# Substitutions in a nanobody against a ribonuclease P protein

The target was the protein component of ribonuclease P, the tRNA-processing enzyme, from a Planctomycetota bacterium (the sequence may cover only one domain). The site was a helical face bearing lysine, arginine and tryptophan side chains, together with a neighboring helix end and loop.

Target: MQPSPTDLRFPLARHRLNGAGFQRAYRHGRRARGSSFTVVVHPNGLKVRRMGLSVGKRCWKSAVRRNRVRRVFREAFRLVQAQLPQGIDVVLIASTPRLEPDLHLIQSDLNKLGWKAWRRYHEAHPELGSSETDG

Starting nanobody: QVQLQESGGGVVGPGGSLRLACAFSGRISSIFVMAWFRQTPGEERDFVAAISIKGDYTSYGDFVEGRFTITRDNAKNTVNLQMNFLKPEDTADYYCAAQDEYSSYSGYSYWGQGTQVTVSS

Structure prediction before any mutation:
């Protein structure tokens, strides 16, 4: 799949989770834990997926390393977000200092963990039924 | 332990329609997401569409642009891809894939053999 020449700049802004959305997903979302990071999801009522990151000083003291981790997570999200359920906010939590930011591994885990977390959200909220806007 | 078999590929003119089916069998209780991918020779596989096994959540690749619809047929144990308004750039091998709840790599553990779709230019 080849992105359009301008999608990489505008879609990143459109797909960025704001502070309120981040807190809502973090507090009320459902999560799936992987070996290197955790994915939290919450529905957003939109036609786009949005992503937020939690890469804290507690696990990484170096700002350079934290920025590298953030950069790889953003790229992984950009590459796989279309494969995830539509209309979800996704929070990626880097929870181990041993995480090596390997784009391919993070990309594949993000896909599976996103679908797992979304199923857990639906199981916790069975009254939603079909919550997707586009079937 | 899960078998996937695609069908419905063929040759069609531009603007035409085809309906692909993926029959799944075996130890299917652990399957929670089904998807279609496509591949042209020498290129990476492209994501086309995915559906939760219950049929209640879907996603589509950007190039689909509303032209394809993925559905689940509970009675036949199939996942179908209705493809409308086909373009020459849709020519590819189409593969059905399934995510096993307990597998941890790439998200898709099971793959079919593929079915060829050719849209004449």
């Amino acid at each position: 799949m080849q992105p359009s020449p301008t999608d990489l700049r505008f879609p990143l802004a459109r797909h960025r989770l704001n502070g309120a959305g981040f807190q809502r997903a973090y507090r009320h979302g459902r999560r799936a834990r992987g070996s290197s990071f955790t994915v939290v999801v919450h529905p957003n009522g939109l036609k786009v997926r949005r992503m937020g990151l939690s890469v804290g000083k507690r696990c990484w003291k170096s700002a350079v390393r934290r920025n590298r981790v953030r950069r790889v997570f953003r790229e992984a999200f950009r590459l796989v977000q279309a494969q995830l359920p539509q209309g979800i906010d996704v929070v990626l939590i880097a929870s181990t200092p041993r995480l090596e930011p390997d784009l391919h591994l993070i990309q594949s885990d993000l896909n599976k963990l996103g679908w797992k977390a979304w199923r857990r959200y639906h199981e916790a909220h069975p009254e939603l039924g079909s919550s997707e806007t586009d079937g | 332990q899960v078998q996937l078999q695609e069908s419905g590929g063929g040759v069609v003119g531009p603007g035409g329609s085809l309906r692909l089916a993926c029959a799944f069998s075996g130890r299917i209780s652990s399957i929670f997401v089904m998807a279609w991918f496509r591949q042209t020779p020498g290129e990476e596989r492209d994501f086309v569409a995915a559906i939760s096994i219950k049929g209640d959540y879907t996603s589509y690749g950007d190039f689909v642009e509303g032209r394809f619809t993925i559905t689940r047929d509970n009675a036949k144990n199939t996942v179908n891809l209705q493809m409308n308004f086909l373009k020459p750039e849709d020519t590819a091998d189409y593969y059905c894939a399934a995510q096993d709840e307990y597998s941890s790599y790439s998200g898709y553990s099971y793959w079919g053999q593929g079915t060829q779709v050719t849209v004449s230019s």

Residues are numbered sequentially along each chain, without an antibody numbering scheme. All structures and effects here came from computation, and none was measured at the bench.

At the start, the binder's CDR1 lay against target K112, W115, K116 and R119. CDR2 reached target Q83, W115, W118 and H122, while CDR3 ran from target S108 to R119. Each mutant was built on and compared with the baseline, meaning the best design up to that point. Substituted residues always belong to the binder.

## 1. V33W and E101Q

V33 in CDR1 rested against target W115, and E101 in CDR3 formed a salt bridge with target R119. The mutant ranked far worse, with no reliable binding pose. Tryptophan may have been too bulky, and glutamine gave up the charge that paired with arginine. Either could have been responsible.

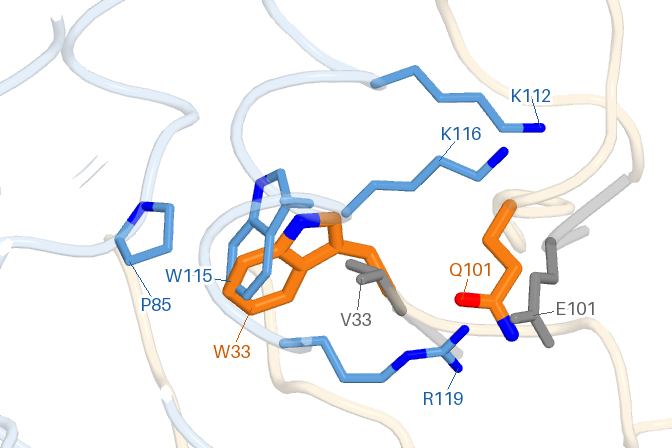
V33W and E101Q overlaid on the baseline pose near target W115 and R119, with old side chains gray, new ones orange and target residues blue. Only one of the repeated predictions is pictured each time, with dashes for its possible hydrogen bonds; only those that persist from model to model count as bonds in the text.

## 2. Y105R and S106G

In CDR3, Y105 grazed target S108 and S106 sat against it. This pair was predicted to improve binding and became the baseline. R105 only brushed target D109 and K112, but the G106 backbone hydrogen-bonded to target D109, and binder G107 gained a backbone-to-backbone bond with target S108. Glycine's flexibility may have let the loop settle closer to the helix.

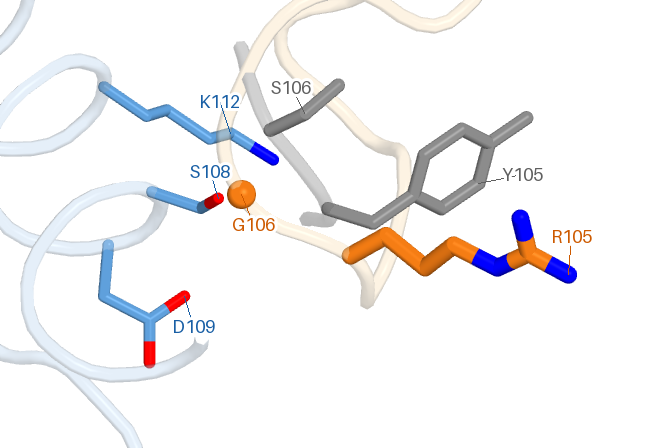
Y105R and S106G beside target S108, D109 and K112.

## 3. A50T, I51V and Y108L

A50 and I51 in CDR2 lightly touched target W115, and A50 also grazed target Q83. Binder Y108 in CDR3 skimmed target Q83 and N111. The mutant was predicted to bind far worse and could not be placed with confidence. Such faint contacts did not explain the loss, so these residues may have supported the nanobody's own structure.

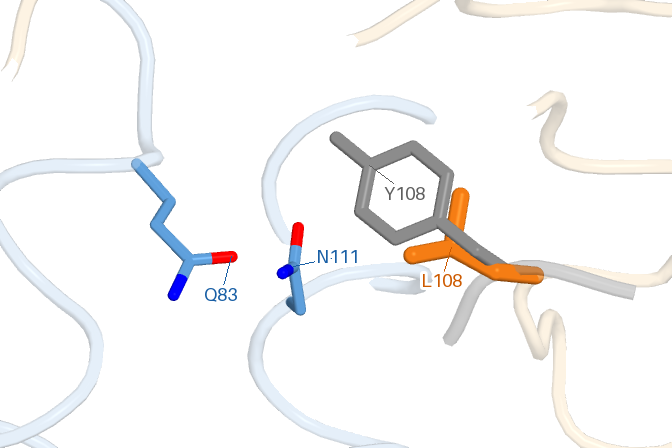
Y108L overlaid on the baseline pose near target Q83 and N111.

## 4. F32E and V33S

F32 in CDR1 lay across target K112, W115 and K116, with V33 also against W115. Replacing both was predicted to be severely damaging, and no convincing complex emerged. Glutamate might seem a good match for lysines, but the pair probably removed too much nonpolar cover from the tryptophan and the lysine stems.

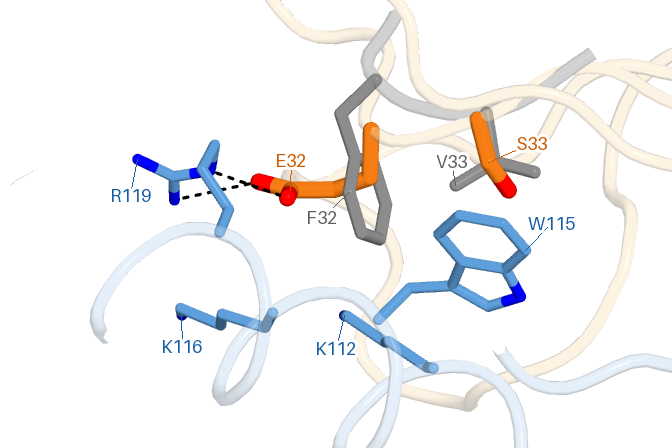
F32E and V33S near target K112, W115, K116 and R119.

## 5. Q99M and E101D

In CDR3, Q99 hydrogen-bonded to target N111, while E101 had a backbone bond to target K112 and its salt bridge with R119. The mutant ranked better and was carried forward.

M99 nestled against target K112 and W115. D101 kept the R119 bridge, and its backbone now bonded to target K116. Binder D100 also gained a salt bridge with target K112, and F32 made contact with target R119. Trading a hydrogen bond for flexible nonpolar packing plausibly paid off, although the shorter acid may have contributed.

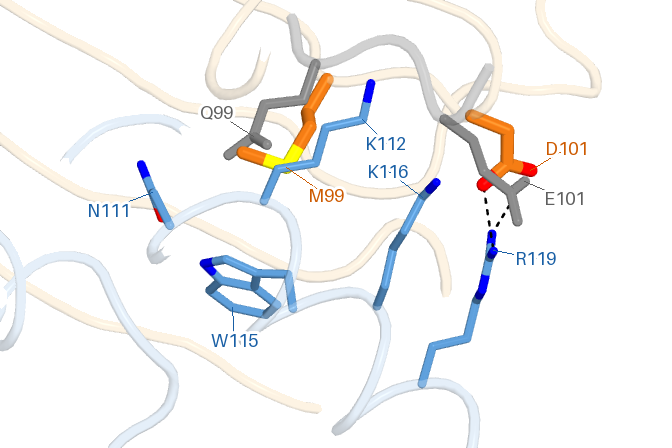
Q99M and E101D with target N111, K112, W115, K116 and R119.

## 6. Y57T and D100E

Y57 in CDR2 leaned on target W118 and H122 and hydrogen-bonded to the histidine. D100 held target K112 through a backbone bond and a salt bridge. The substitutions were predicted to be tolerated, without a gain, so the baseline stayed.

T57 contacted target P85, W115 and W118 and hydrogen-bonded to W118. E100 kept only the backbone bond. The new contacts may have offset those lost.

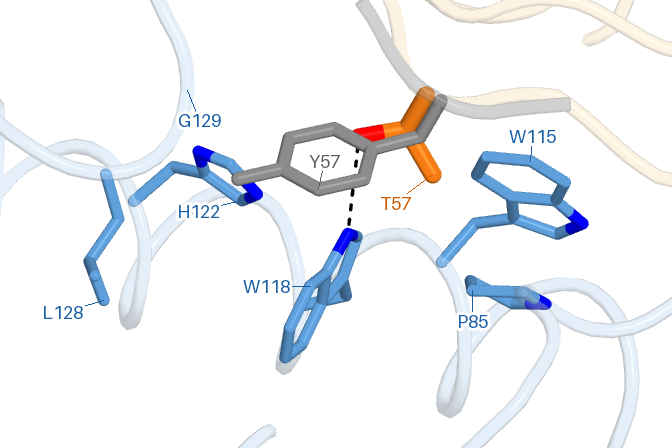
Y57T near target P85, W115, W118 and H122.

## 7. Y57L and S59E

Y57 contacted target W118 and H122, while S59, also in CDR2, sat against target Q83 and hydrogen-bonded to its backbone. The pair was expected to hurt badly, and the model found no dependable pose. A long, charged glutamate may not have fitted where serine approached the backbone, though leucine could have shared the blame.

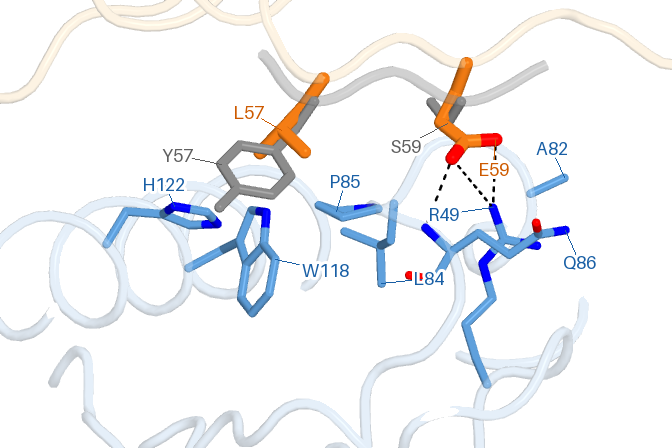
Y57L and S59E near target A82, L84, P85, W118 and H122.

## 8. F32V and R105K

F32 covered target W115, K116 and R119, and R105 bonded to target K112 through a backbone hydrogen bond. This mutant ranked far worse, with its placement left uncertain. Lysine preserved the charge and could in principle make the same bond, so the loss of the broad aromatic ring was the likelier cause.

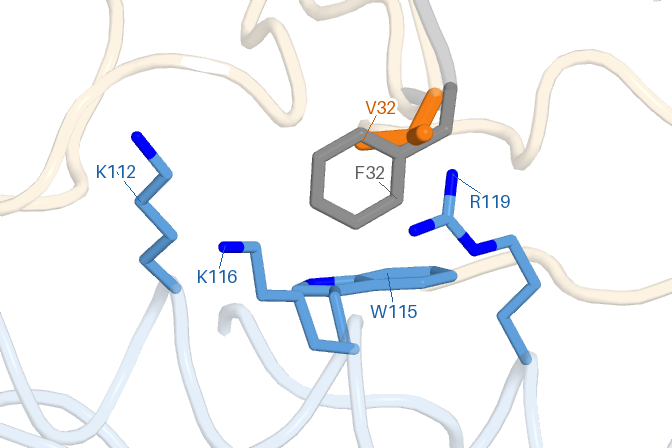
F32V overlaid on the baseline pose beside target K112, W115, K116 and R119.

## 9. S30G and S109D

Neither S30 in CDR1 nor S109 in CDR3 had a steady contact with the target. The substitutions were predicted to be advantageous and entered the baseline.

G30 still made no lasting contact, but binder D109 formed a salt bridge with target K112, and D101 added one with target K116. Meanwhile, binder D100 lost its bridge to target K112 and binder S103 its backbone bond there. The extra acid probably suited this basic patch, though an effect of glycine could not be excluded.

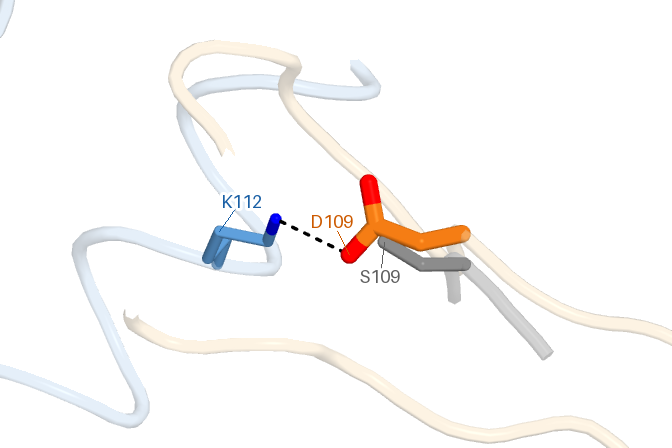
Binder substitution S109D beside target K112.

## 10. M99F and S103F

M99 fitted against target N111, K112 and W115, whereas S103 in CDR3 only skimmed target K112 and K116. Introducing phenylalanine at both was predicted to impair binding sharply, and no trustworthy pose remained. Rigid rings may have crowded a space that had accommodated flexible methionine and small serine.

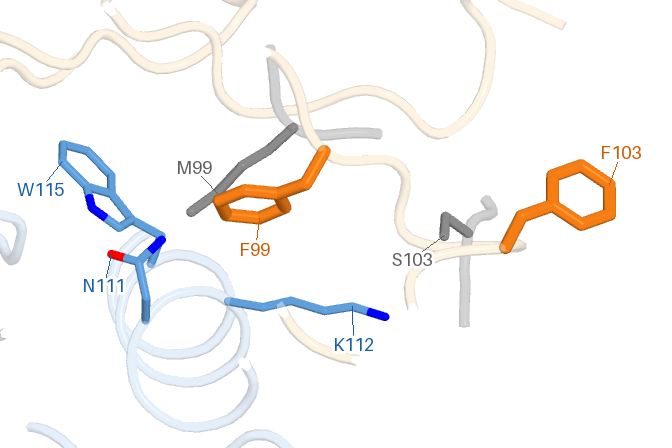
M99F and S103F near target N111, K112 and W115.

## 11. T58S and R105K

T58 in CDR2 brushed target P85 and Q86, and R105 had its backbone bond to target K112. The mutant ranked about the same and was not adopted. S58 had no steady contact, while K105 retained the bond. Lysine's tolerance here strengthened the suspicion against F32V in mutant 8, although the baseline had since changed.

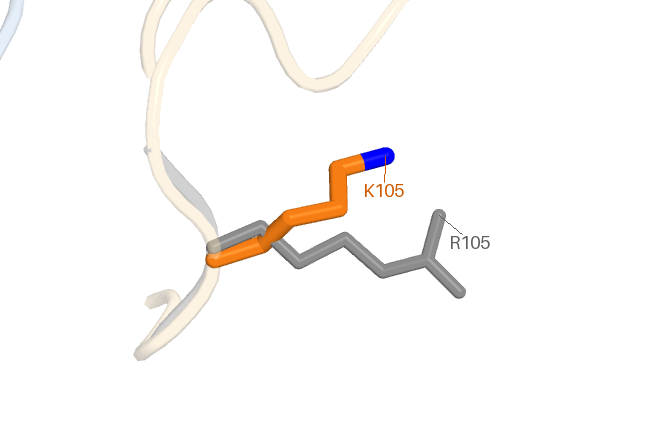
R105K, with no target residue close enough to be drawn.

## 12. S103D and R105Y

S103 lightly touched target K112 and K116, and R105 made the backbone bond to K112. This combination was predicted to bind worse.

D103 gained a backbone bond to target K116, but no salt bridge, and Y105 only grazed target D109 and K112. Binder F32 lost contact with target K112, and binder G107 lost its bond to target S108. CDR3 seemed to have shifted, so adding an acid near lysines was not enough in this pairing.

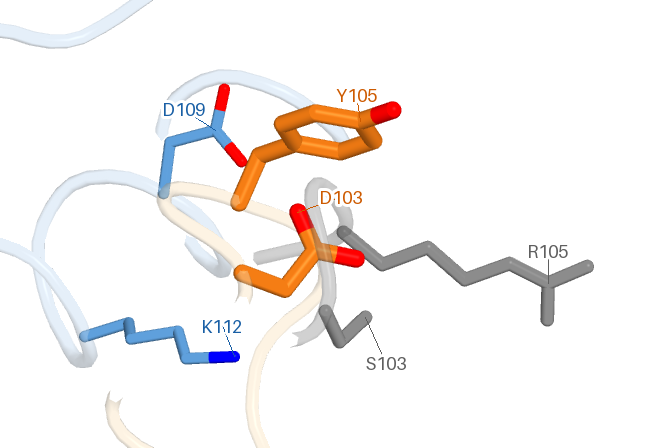
S103D and R105Y near target D109 and K112.

## 13. V33L and Y57L

V33 touched target W115, while Y57 lay against target W118 and hydrogen-bonded to H122. The double leucine mutant ranked worse.

Both leucines kept those packing partners, but the H122 hydrogen bond disappeared and binder M99 lost contact with target W115. New contacts from binder S59, to target W115 and the L84 backbone, did not compensate. The larger L33 may have displaced methionine. Since a pose survived with Y57L here, S59E probably contributed to the collapse in mutant 7.

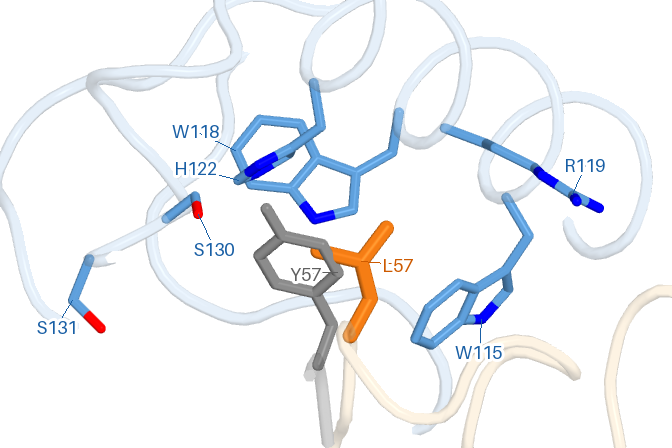
Y57L beside target W115, W118 and H122.

## 14. Y57W and D101E

Y57 had its contacts with target W118 and H122, and D101 formed salt bridges with target K116 and R119. Predicted binding was essentially unchanged, and the baseline stood.

W57 extended the packing to target W115 but lost the H122 hydrogen bond. E101 kept the R119 bridge and met K116 through a backbone bond instead. Added aromatic contact may have balanced the polar losses.

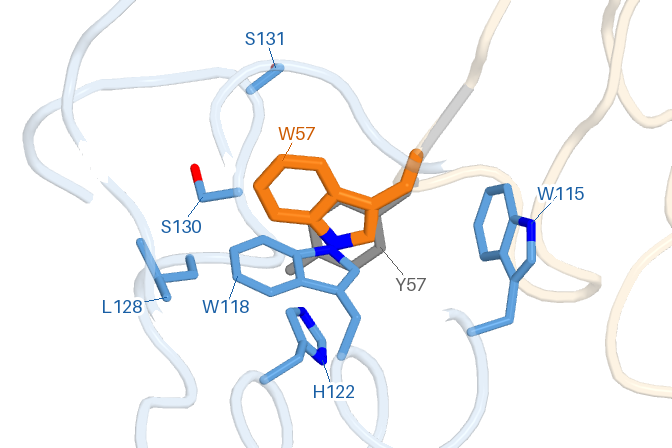
Y57W near target W115, W118 and H122.

## 15. S59N, D100P and R105S

S59 hydrogen-bonded to the target Q83 backbone, while D100 and R105 each made a backbone bond to target K112. The trio was predicted to be highly damaging and yielded no credible pose. Proline could have distorted CDR3, and asparagine could have crowded the Q83 region, but the individual effects could not be separated.

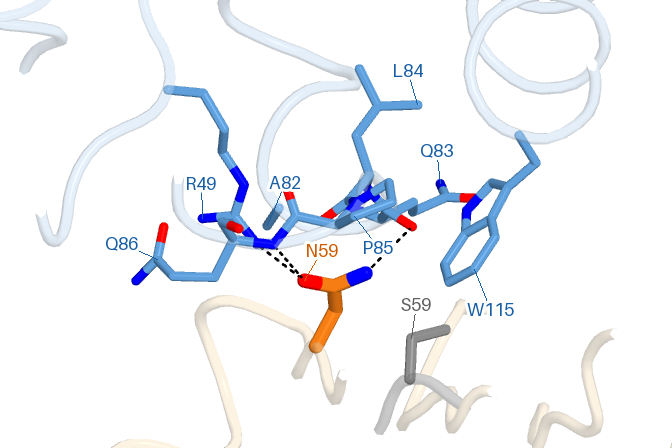
S59N near target A82, Q83, L84, P85 and W115.

## 16. A50K, Y57K and Y108W

A50 grazed target Q83 and W115, Y57 contacted target W118 and H122, and binder Y108 brushed target Q83 and N111. The mutant ranked far below the baseline, without a well-defined complex. Extra lysines were probably a poor match for an aromatic, positively charged face, and the added bulk at binder positions 50 and 108 may have clashed.

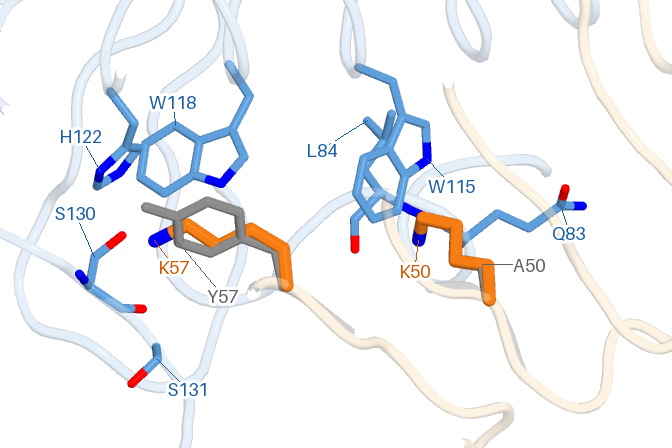
A50K and Y57K overlaid on the baseline pose near target Q83, W115, W118 and H122.

## 17. I53L, K54S and D56G

None of these CDR2 residues made a persistent target contact. Together, the substitutions were expected to help, and the mutant became the baseline.

S54 formed a backbone hydrogen bond with target H122, while Y57 lost its own bond to that residue. Binder S52 came to rest against target W115, and L53 and G56 still had no steady contact. A reshaped loop was a plausible explanation, with no single substitution clearly responsible.

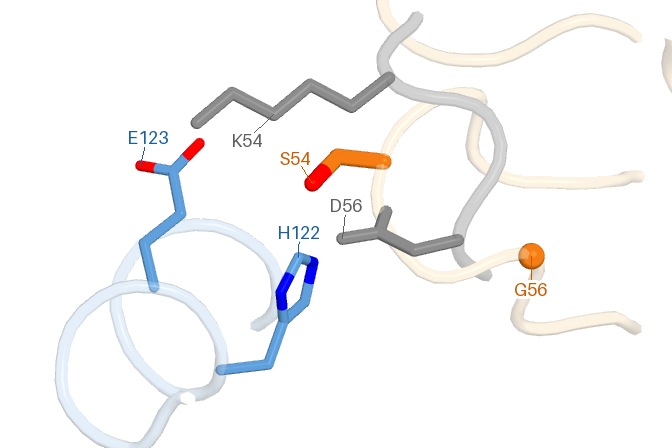
K54S and D56G near target H122 and E123.

## 18. Y57N and S59T

Y57 rested against target W118 and H122, and S59 sat against target Q83 and bonded to its backbone. The mutant was predicted to bind much worse, with no secure pose. Asparagine offered little nonpolar surface, and even threonine's extra methyl group may have been too much at position 59.

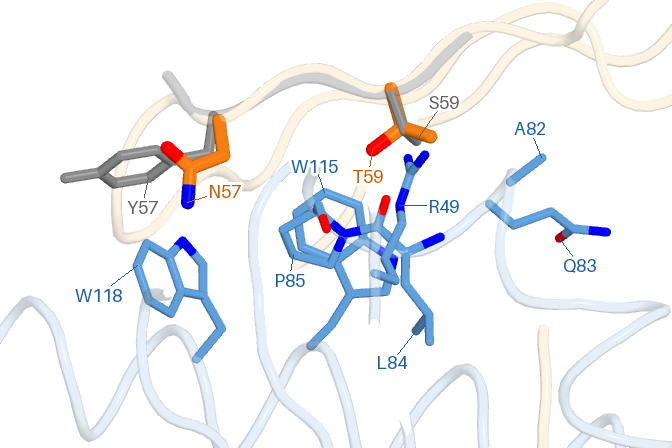
Y57N and S59T overlaid on the baseline pose near target Q83, P85, W115 and W118.

## What the predictions favored

The best design was mutant 17, which carried S30G, I53L, K54S, D56G, Q99M, E101D, Y105R, S106G and S109D. It ranked far better than the start and had a confidently predicted interface.

Final nanobody: QVQLQESGGGVVGPGGSLRLACAFSGRISGIFVMAWFRQTPGEERDFVAAISLSGGYTSYGDFVEGRFTITRDNAKNTVNLQMNFLKPEDTADYYCAAMDDYSSRGGYDYWGQGTQVTVSS

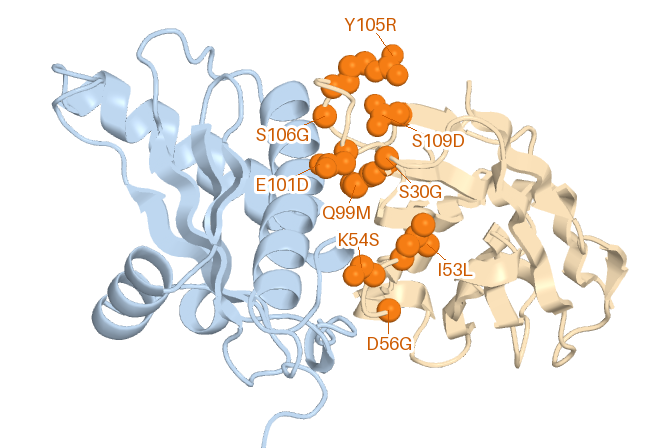
The final complex, with the target pale blue, the binder pale orange and side chains that differ from the start shown as orange spheres.

The predictions favored close-fitting nonpolar cover over target W115 and the adjacent lysine stems, supplied by aromatic F32, compact V33 and flexible M99. Around it, they favored acids at binder position 101, for target K116 and R119, and at binder position 109, for target K112. Backbone hydrogen bonds from binder S54, D100, R105 and G107 completed the fit, perhaps helped by nearby glycines.

Binder position 57, facing target W118 and H122, accepted tyrosine, tryptophan or threonine in the combinations tried. Position 59 appeared to need a small serine against target Q83, with framework F47 also touching that glutamine.

The changes to avoid, according to the predictions, were shrinking F32, resizing V33, enlarging A50 or S59, and adding positive charge to CDR2. Because every mutant combined substitutions, these position-by-position preferences remained inferences.